Engineer: The target is a putative gamma-glutamylcyclotransferase from Maribellus.

Target sequence: MQQVFVYGSLLFSEVVYALTGTSFPTQEGILHNFRRFAVCGADYPAVFPRTGSKVKGKLLQNVDSRSLEILKFYEGDEYECISATIHVKNKRTEALVFVWKGDAKLLNGNWDEKQFRETSLETYIQKIVPETRLAFEAWQARAFNPR

Starting binder: QSENERFVEEVASHADALFSKSDDPELRRIYRSFKRILGMGKAYLEANADLSAFRKLLQSRLEEARDYLRKNGADPDDLDELSDALFN

Predicted structure:
Amino acid sequence: MQQVFVYGSLLFSEVVYALTGTSFPTQEGILHNFRRFAVCGADYPAVFPRTGSKVKGKLLQNVDSRSLEILKFYEGDEYECISATIHVKNKRTEALVFVWKGDAKLLNGNWDEKQFRETSLETYIQKIVPETRLAFEAWQARAFNPR
Amino acid sequence: QSENERFVEEVASHADALFSKSDDPELRRIYRSFKRILGMGKAYLEANADLSAFRKLLQSRLEEARDYLRKNGADPDDLDELSDALFN
Repeated sequence: MQQVFVYGSLLFSEVVYALTGTSFPTQEGILHNFRRFAVCGADYPAVFPRTGSKVKGKLLQNVDSRSLEILKFYEGDEYECISATIHVKNKRTEALVFVWKGDAKLLNGNWDEKQFRETSLETYIQKIVPETRLAFEAWQARAFNPR
Repeated sequence: QSENERFVEEVASHADALFSKSDDPELRRIYRSFKRILGMGKAYLEANADLSAFRKLLQSRLEEARDYLRKNGADPDDLDELSDALFN
């Protein structure tokens, strides 16, 4: 079982459920020495190291291995999955975080969560996430059924 | 370089040429969705898997771009090279 710190589209339980088929317990948490940026040309954000900055997000708890595979597939190759310290109230805990490893020049400005909810969330639930699930399942069938 | 690798590179190159310079937020959203799908294609290449589902996802994004351009009075023929790369 893993903990995963989320700060973008995965803040929305509808997205997480549509991707994984699971609802995870969550807590609010803070990731220090990172900043959450808008990604140029995208409706999703990215975090990248920035001394003195912090990112408010959610800690998904009790994430099973299969759900983590789906989340890694969903995040793709522009993000790197790393272990980092997350502050939850008066405690510190370790969690996996998807950190930007794409072109840093694309990171500019602040990501607007409210705007995402109002203009993008429906498309993610109705189209982006189901298409990602289809691709993931097709990929898995090939990996585990070589004939 | 395999045929699947060449396909992914060719589609990425055409999408970059058409979309990456746009100031239009909706075309940039479609472009980033293309890039996301192309990243998934890397996983398919590693598994030596059939690209049919992957091509359909890209085709769906291309149709969104064509519909958007028509709706806003632009020329959807600007997307013909990308369409050719996806289907030929």

Analyst: Every structure and outcome here is predicted, and none rests on binding measurements.

Engineer: What do R28M and R36F do in the binder's second helix?

Analyst: The mutant is inferior by the score, so the starting design stays. Neither has a reliably placed binder, leaving no contacts to explain the difference.

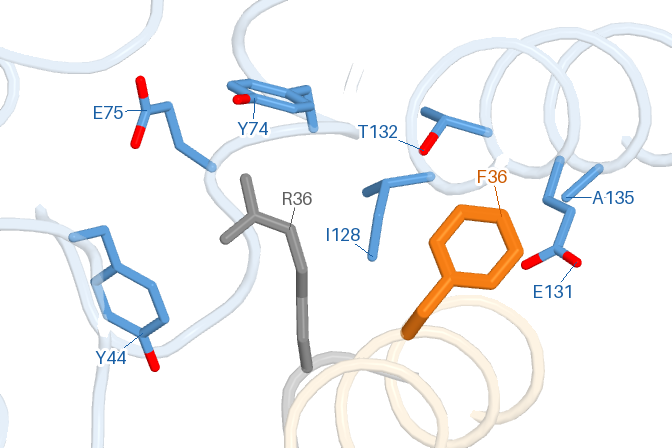
R36F near target Tyr44, Tyr74 and Glu75, with the old side chain gray, the new one orange and target residues blue. Here and below, any dashes link polar atoms that lie close in one sampled model; a bond that most other predictions lack is treated as absent in the text.

Engineer: And A53V, in the third helix?

Analyst: It is superior by the score and becomes the best design so far. The binder now docks in a defined position, with Val53 against target Leu134, Ala135 and Ala138. Valine's extra methyl groups probably help cover this nonpolar patch.

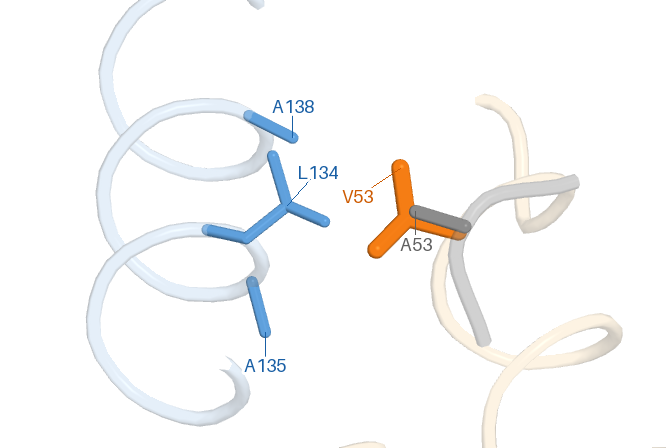
A53V beside target Leu134, Ala135 and Ala138.

Engineer: What about M40R in the second helix, with V53E?

Analyst: By the score, that is inferior to the best design so far. Arg40 keeps methionine's contact with target Phe73 and adds hydrogen bonds to the backbone of Phe73 and Tyr74. But Glu53 only grazes target Ala138, and binder Tyr44 loses a hydrogen bond to target Ala135. A charge on the nonpolar patch may outweigh the gains.

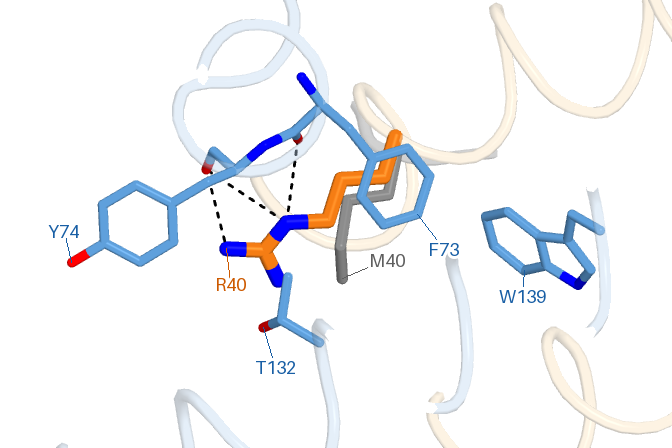
M40R with target Phe73, Tyr74 and Thr132.

Engineer: How do M40K and A43F fare?

Analyst: The pair is far superior by the score and carries forward. Lys40 still rests on target Phe73 and, unlike methionine, donates hydrogen bonds to the backbone of Phe73 and Tyr74. Phe43 offers a ring where alanine already met target Phe73 and Trp139. Binder Arg32 also gains a hydrogen bond to target Tyr44, and binder Arg36 a salt bridge to target Glu75. Neither edit can take sole credit.

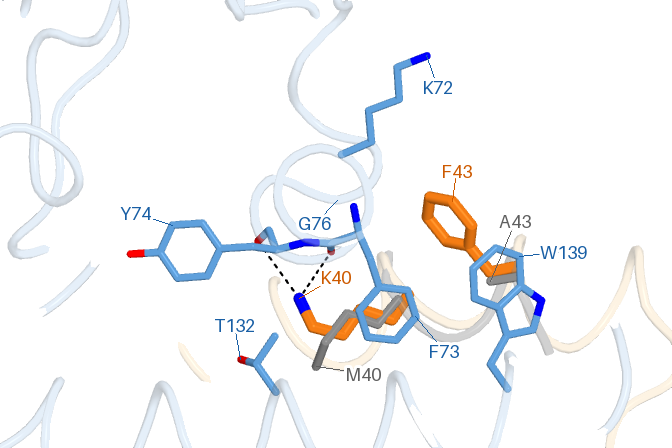
A43F and M40K among target Phe73, Tyr74 and Trp139.

Engineer: Next, R32E and F43Y in the same helix?

Analyst: These are far inferior by the score, and the binder's placement becomes uncertain. Arg32 forms a salt bridge with target Glu78, which glutamate would likely repel. Tyr43 would also bring a hydroxyl toward the target's aromatic rings, so either edit could contribute.

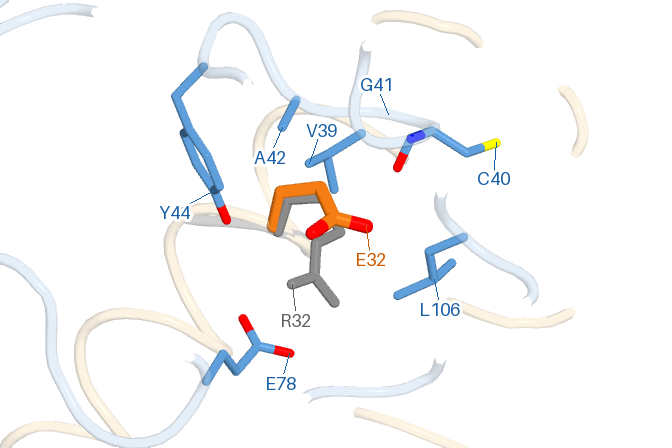
R32E overlaid on the earlier design's pose, near target Gly41, Tyr44 and Glu78.

Engineer: What happens with G39S and K42P, also in that helix?

Analyst: This mutant is superior by the score, making it the best design so far. Gly39 only brushes target Asp77, whereas Ser39 nestles against Gly76 and Asp77, with a hydrogen bond between its backbone and Asp77's. Pro42 keeps lysine's contact with Asp77 while removing a positive charge near target Lys101. Closer fit and reduced repulsion may both help.

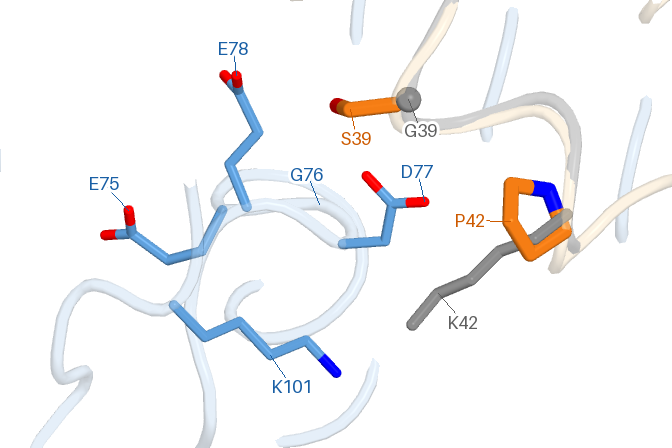
G39S and K42P by target Gly76, Asp77 and Lys101.

Engineer: And R36Y alone?

Analyst: It is inferior by the score and is dropped. Tyr36 keeps arginine's hydrogen bond to the backbone of target Tyr74, adds one to Thr132 and touches Ile128, but loses contact with target Tyr44. Arginine's charge may better suit a site near target Glu75.

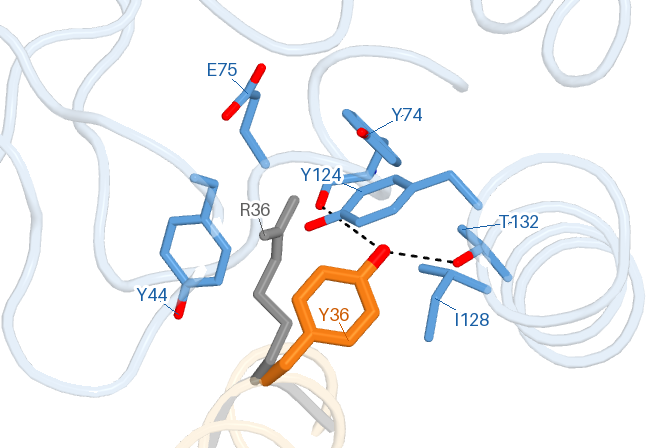
R36Y among target Tyr44, Tyr74, Ile128 and Thr132.

Engineer: What do R29Q and R32M give, earlier in that helix?

Analyst: An inferior design by the score. Position 29 hardly reaches the target either way. Met32 lies against target Ala42, Asp43 and Tyr44, but lacks arginine's hydrogen bond to Tyr44 and salt bridge to Glu78. Nonpolar contact seems a poor replacement for these.

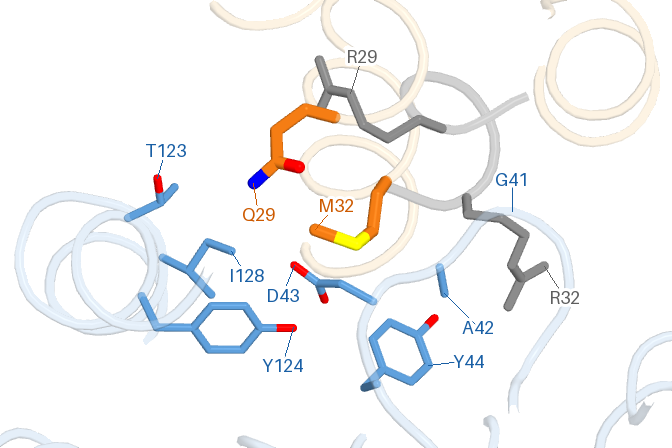
R32M and R29Q near target Ala42, Asp43 and Tyr44.

Engineer: How about V53I with D50M, in the preceding loop?

Analyst: By the score they are far inferior, and no dependable pose remains. Asp50 has no lasting target contact, while Val53 covers the nonpolar patch. Isoleucine might crowd that patch, or methionine might disturb the loop.

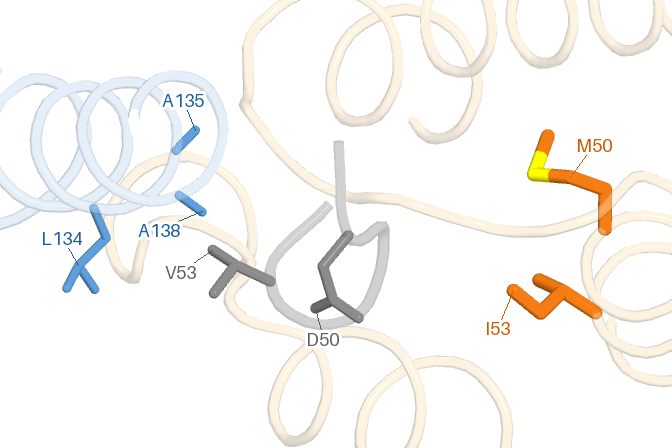
V53I and D50M overlaid on the earlier design's pose, with target Leu134, Ala135 and Ala138.

Engineer: And A47D and A49R, where the second helix runs into that loop?

Analyst: The result is far inferior by the score. Asp47 loses alanine's light touch on target Trp139 and Arg142. Arg49 stays against Trp139 and adds a hydrogen bond to its backbone, but binder Phe43 leaves target Gly76. The larger side chains may shift the helix.

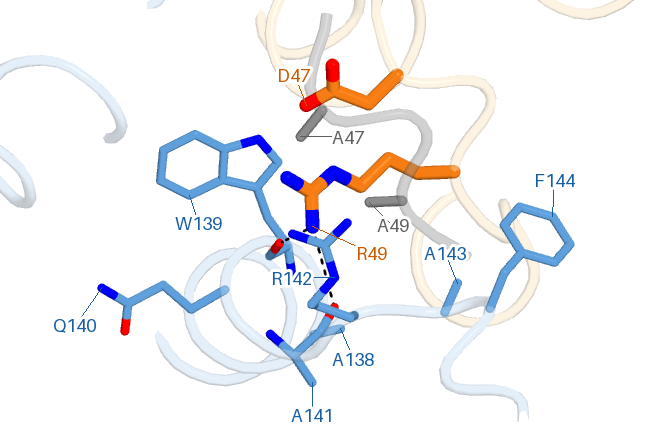
A49R and A47D near target Trp139 and Arg142.

Engineer: What about D23K in an earlier loop, with S60R in the third helix?

Analyst: The mutant is about level by the score, so neither edit is kept. Position 23 stays clear of the target. Arg60 turns serine's faint contact with target Glu131 into a salt bridge, perhaps a redundant one, since binder Arg61 pairs with that glutamate in the best design so far.

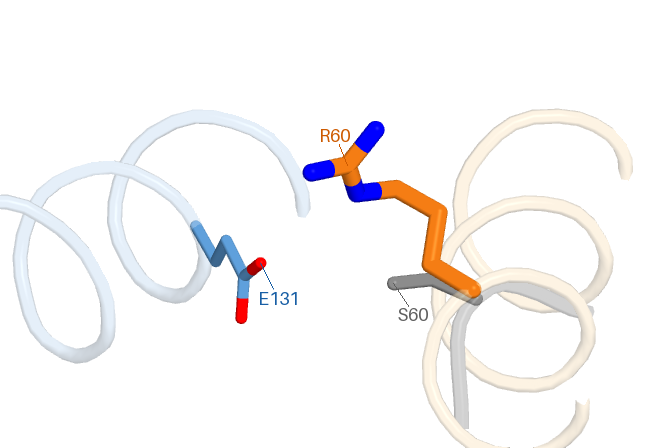
S60R beside target Glu131.

Engineer: Do R28M and Y44F change things in the second helix?

Analyst: They are roughly even by the score, and are not adopted. Met28 meets target Gly41 more fully than arginine does. Phe44 loses tyrosine's hydrogen bond to the backbone of target Ala135, but still touches Phe73, Ala135 and Trp139 and adds Ala138. The ring seems to matter more than the hydroxyl.

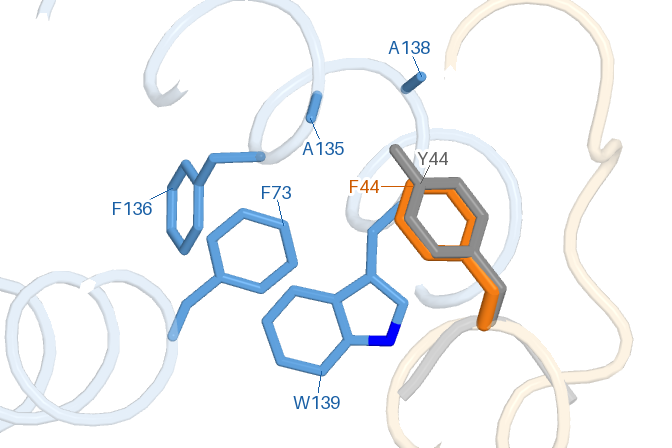
Y44F among target Phe73, Ala135, Ala138 and Trp139.

Engineer: And N48S, in the loop after that helix?

Analyst: It is far inferior by the score. Neither side chain holds a target contact, so the interface does not explain this. Asparagine may support the binder's turn.

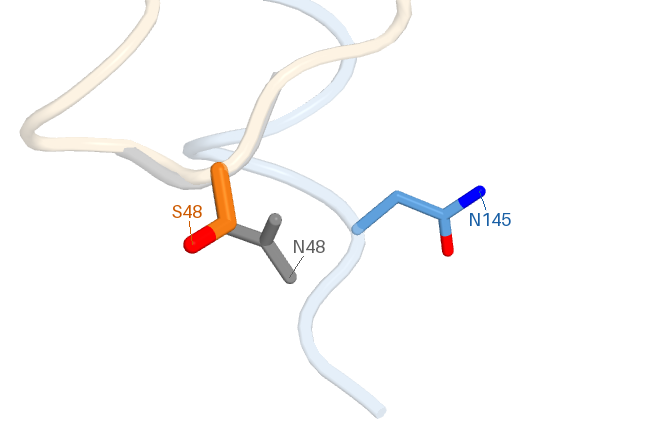
N48S with target Asn145.

Engineer: What comes of K40L and Y44S?

Analyst: That pair is far inferior by the score, with no settled docking position. Leucine cannot make Lys40's hydrogen bonds to the target backbone, and serine lacks the ring that binder Tyr44 lays against target Phe73 and Trp139. Both losses could count.

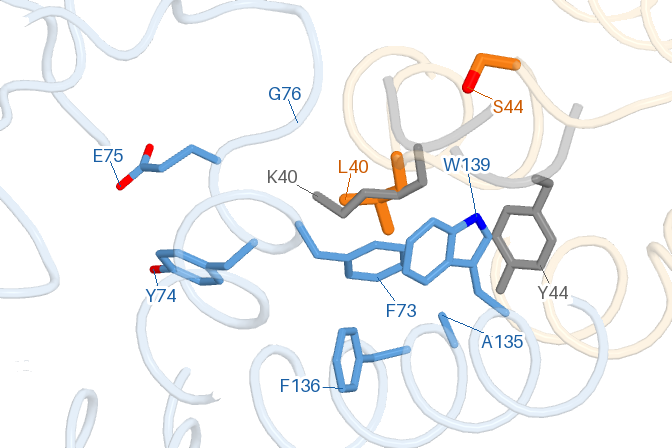
K40L and Y44S near target Phe73, Tyr74, Ala135 and Trp139.

Engineer: How does I37V do, in the same helix?

Analyst: By the score it is essentially unchanged, so Ile37 stays. Neither residue engages the target, and the binder apparently tolerates one less carbon here.

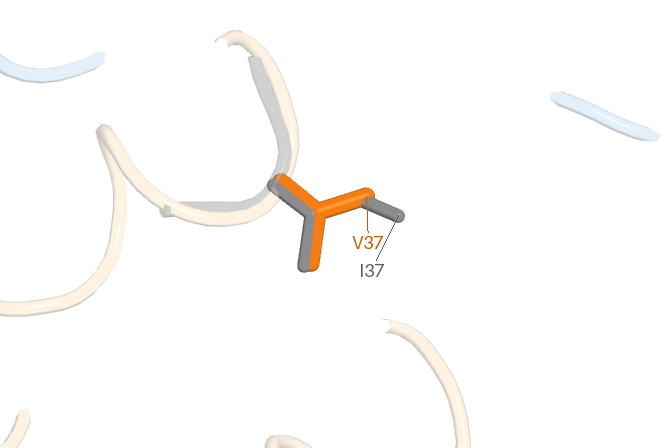
I37V, with no target residue close enough to draw.

Engineer: And A49R by itself?

Analyst: It is far inferior by the score, even without A47D. Arg49 keeps alanine's contact with target Trp139, hydrogen-bonds to its backbone and reaches Ala143. Yet binder Phe43 loses contact with target Gly76, and binder Tyr44 no longer presses against target Ala135. A long side chain here seems to unseat the neighboring rings.

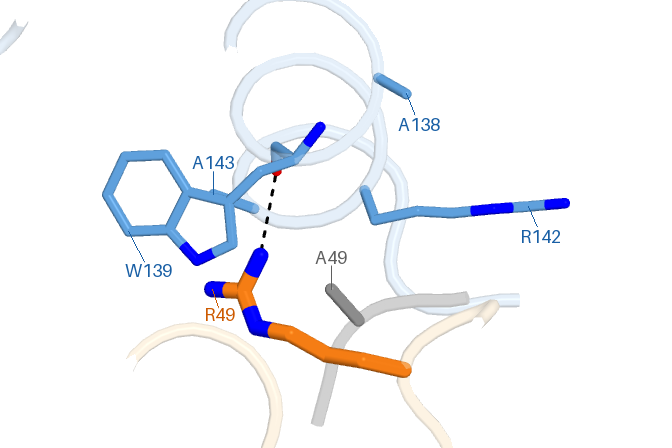
A49R beside target Trp139 and Ala143.

Engineer: What about S39T with S60F?

Analyst: The mutant is far inferior by the score, and its pose is unreliable. Threonine's added methyl may crowd the spot where Ser39 meets target Gly76 and Asp77. Phe60 would put a large nonpolar ring near target Glu131. Their effects cannot be separated.

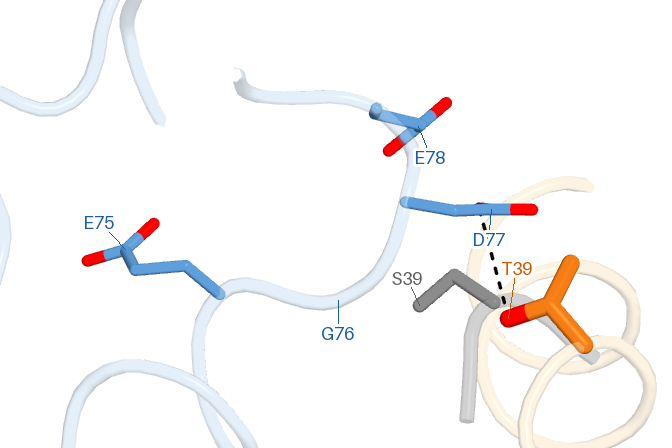
S39T near target Gly76 and Asp77.

Engineer: Which design is best overall?

Analyst: The one carrying G39S, M40K, K42P, A43F and A53V. It is far superior to the start by the score, and its interface is confidently predicted.

Final binder: QSENERFVEEVASHADALFSKSDDPELRRIYRSFKRILSKGPFYLEANADLSVFRKLLQSRLEEARDYLRKNGADPDDLDELSDALFN

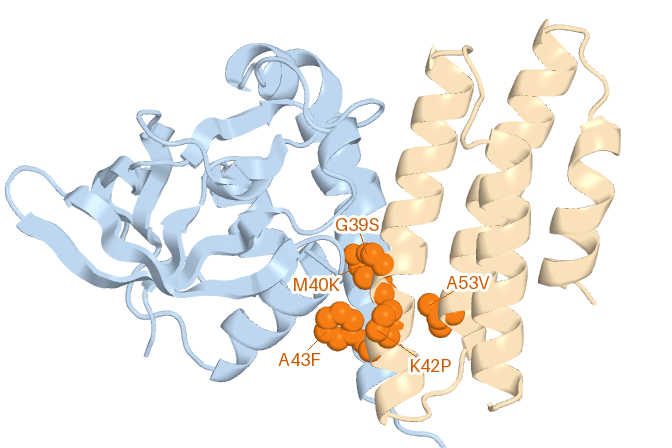
The final complex, with the target pale blue, the binder pale orange and side chains that differ from the start as orange spheres.

Engineer: So what does this target want from a binder?

Analyst: The predictions favor aromatic rings at binder positions 43 and 44 against target Phe73 and Trp139, a small Ala49 beside Trp139, and Val53 on the target's nonpolar patch of Leu134, Ala135 and Ala138.

Around that center they favor long, positive hydrogen-bond donors: binder Lys40 and Arg36 for the target backbone around Tyr74, and binder Arg32 for target Tyr44 and Glu78. Compact Ser39 and Pro42 suit the target's Asp77 loop. The binder's third helix adds Leu57 and Arg61 at target Glu131, and Glu64 at target Lys127, though no mutant tests these.

The predictions disfavor arginine at binder position 49, tyrosine at 36 and serine at 48. Paired edits also suggest avoiding charge or extra bulk at 53, and keeping the positive charges at 32 and 40. A new hydrogen bond seems to be worth little if it disturbs the aromatic packing.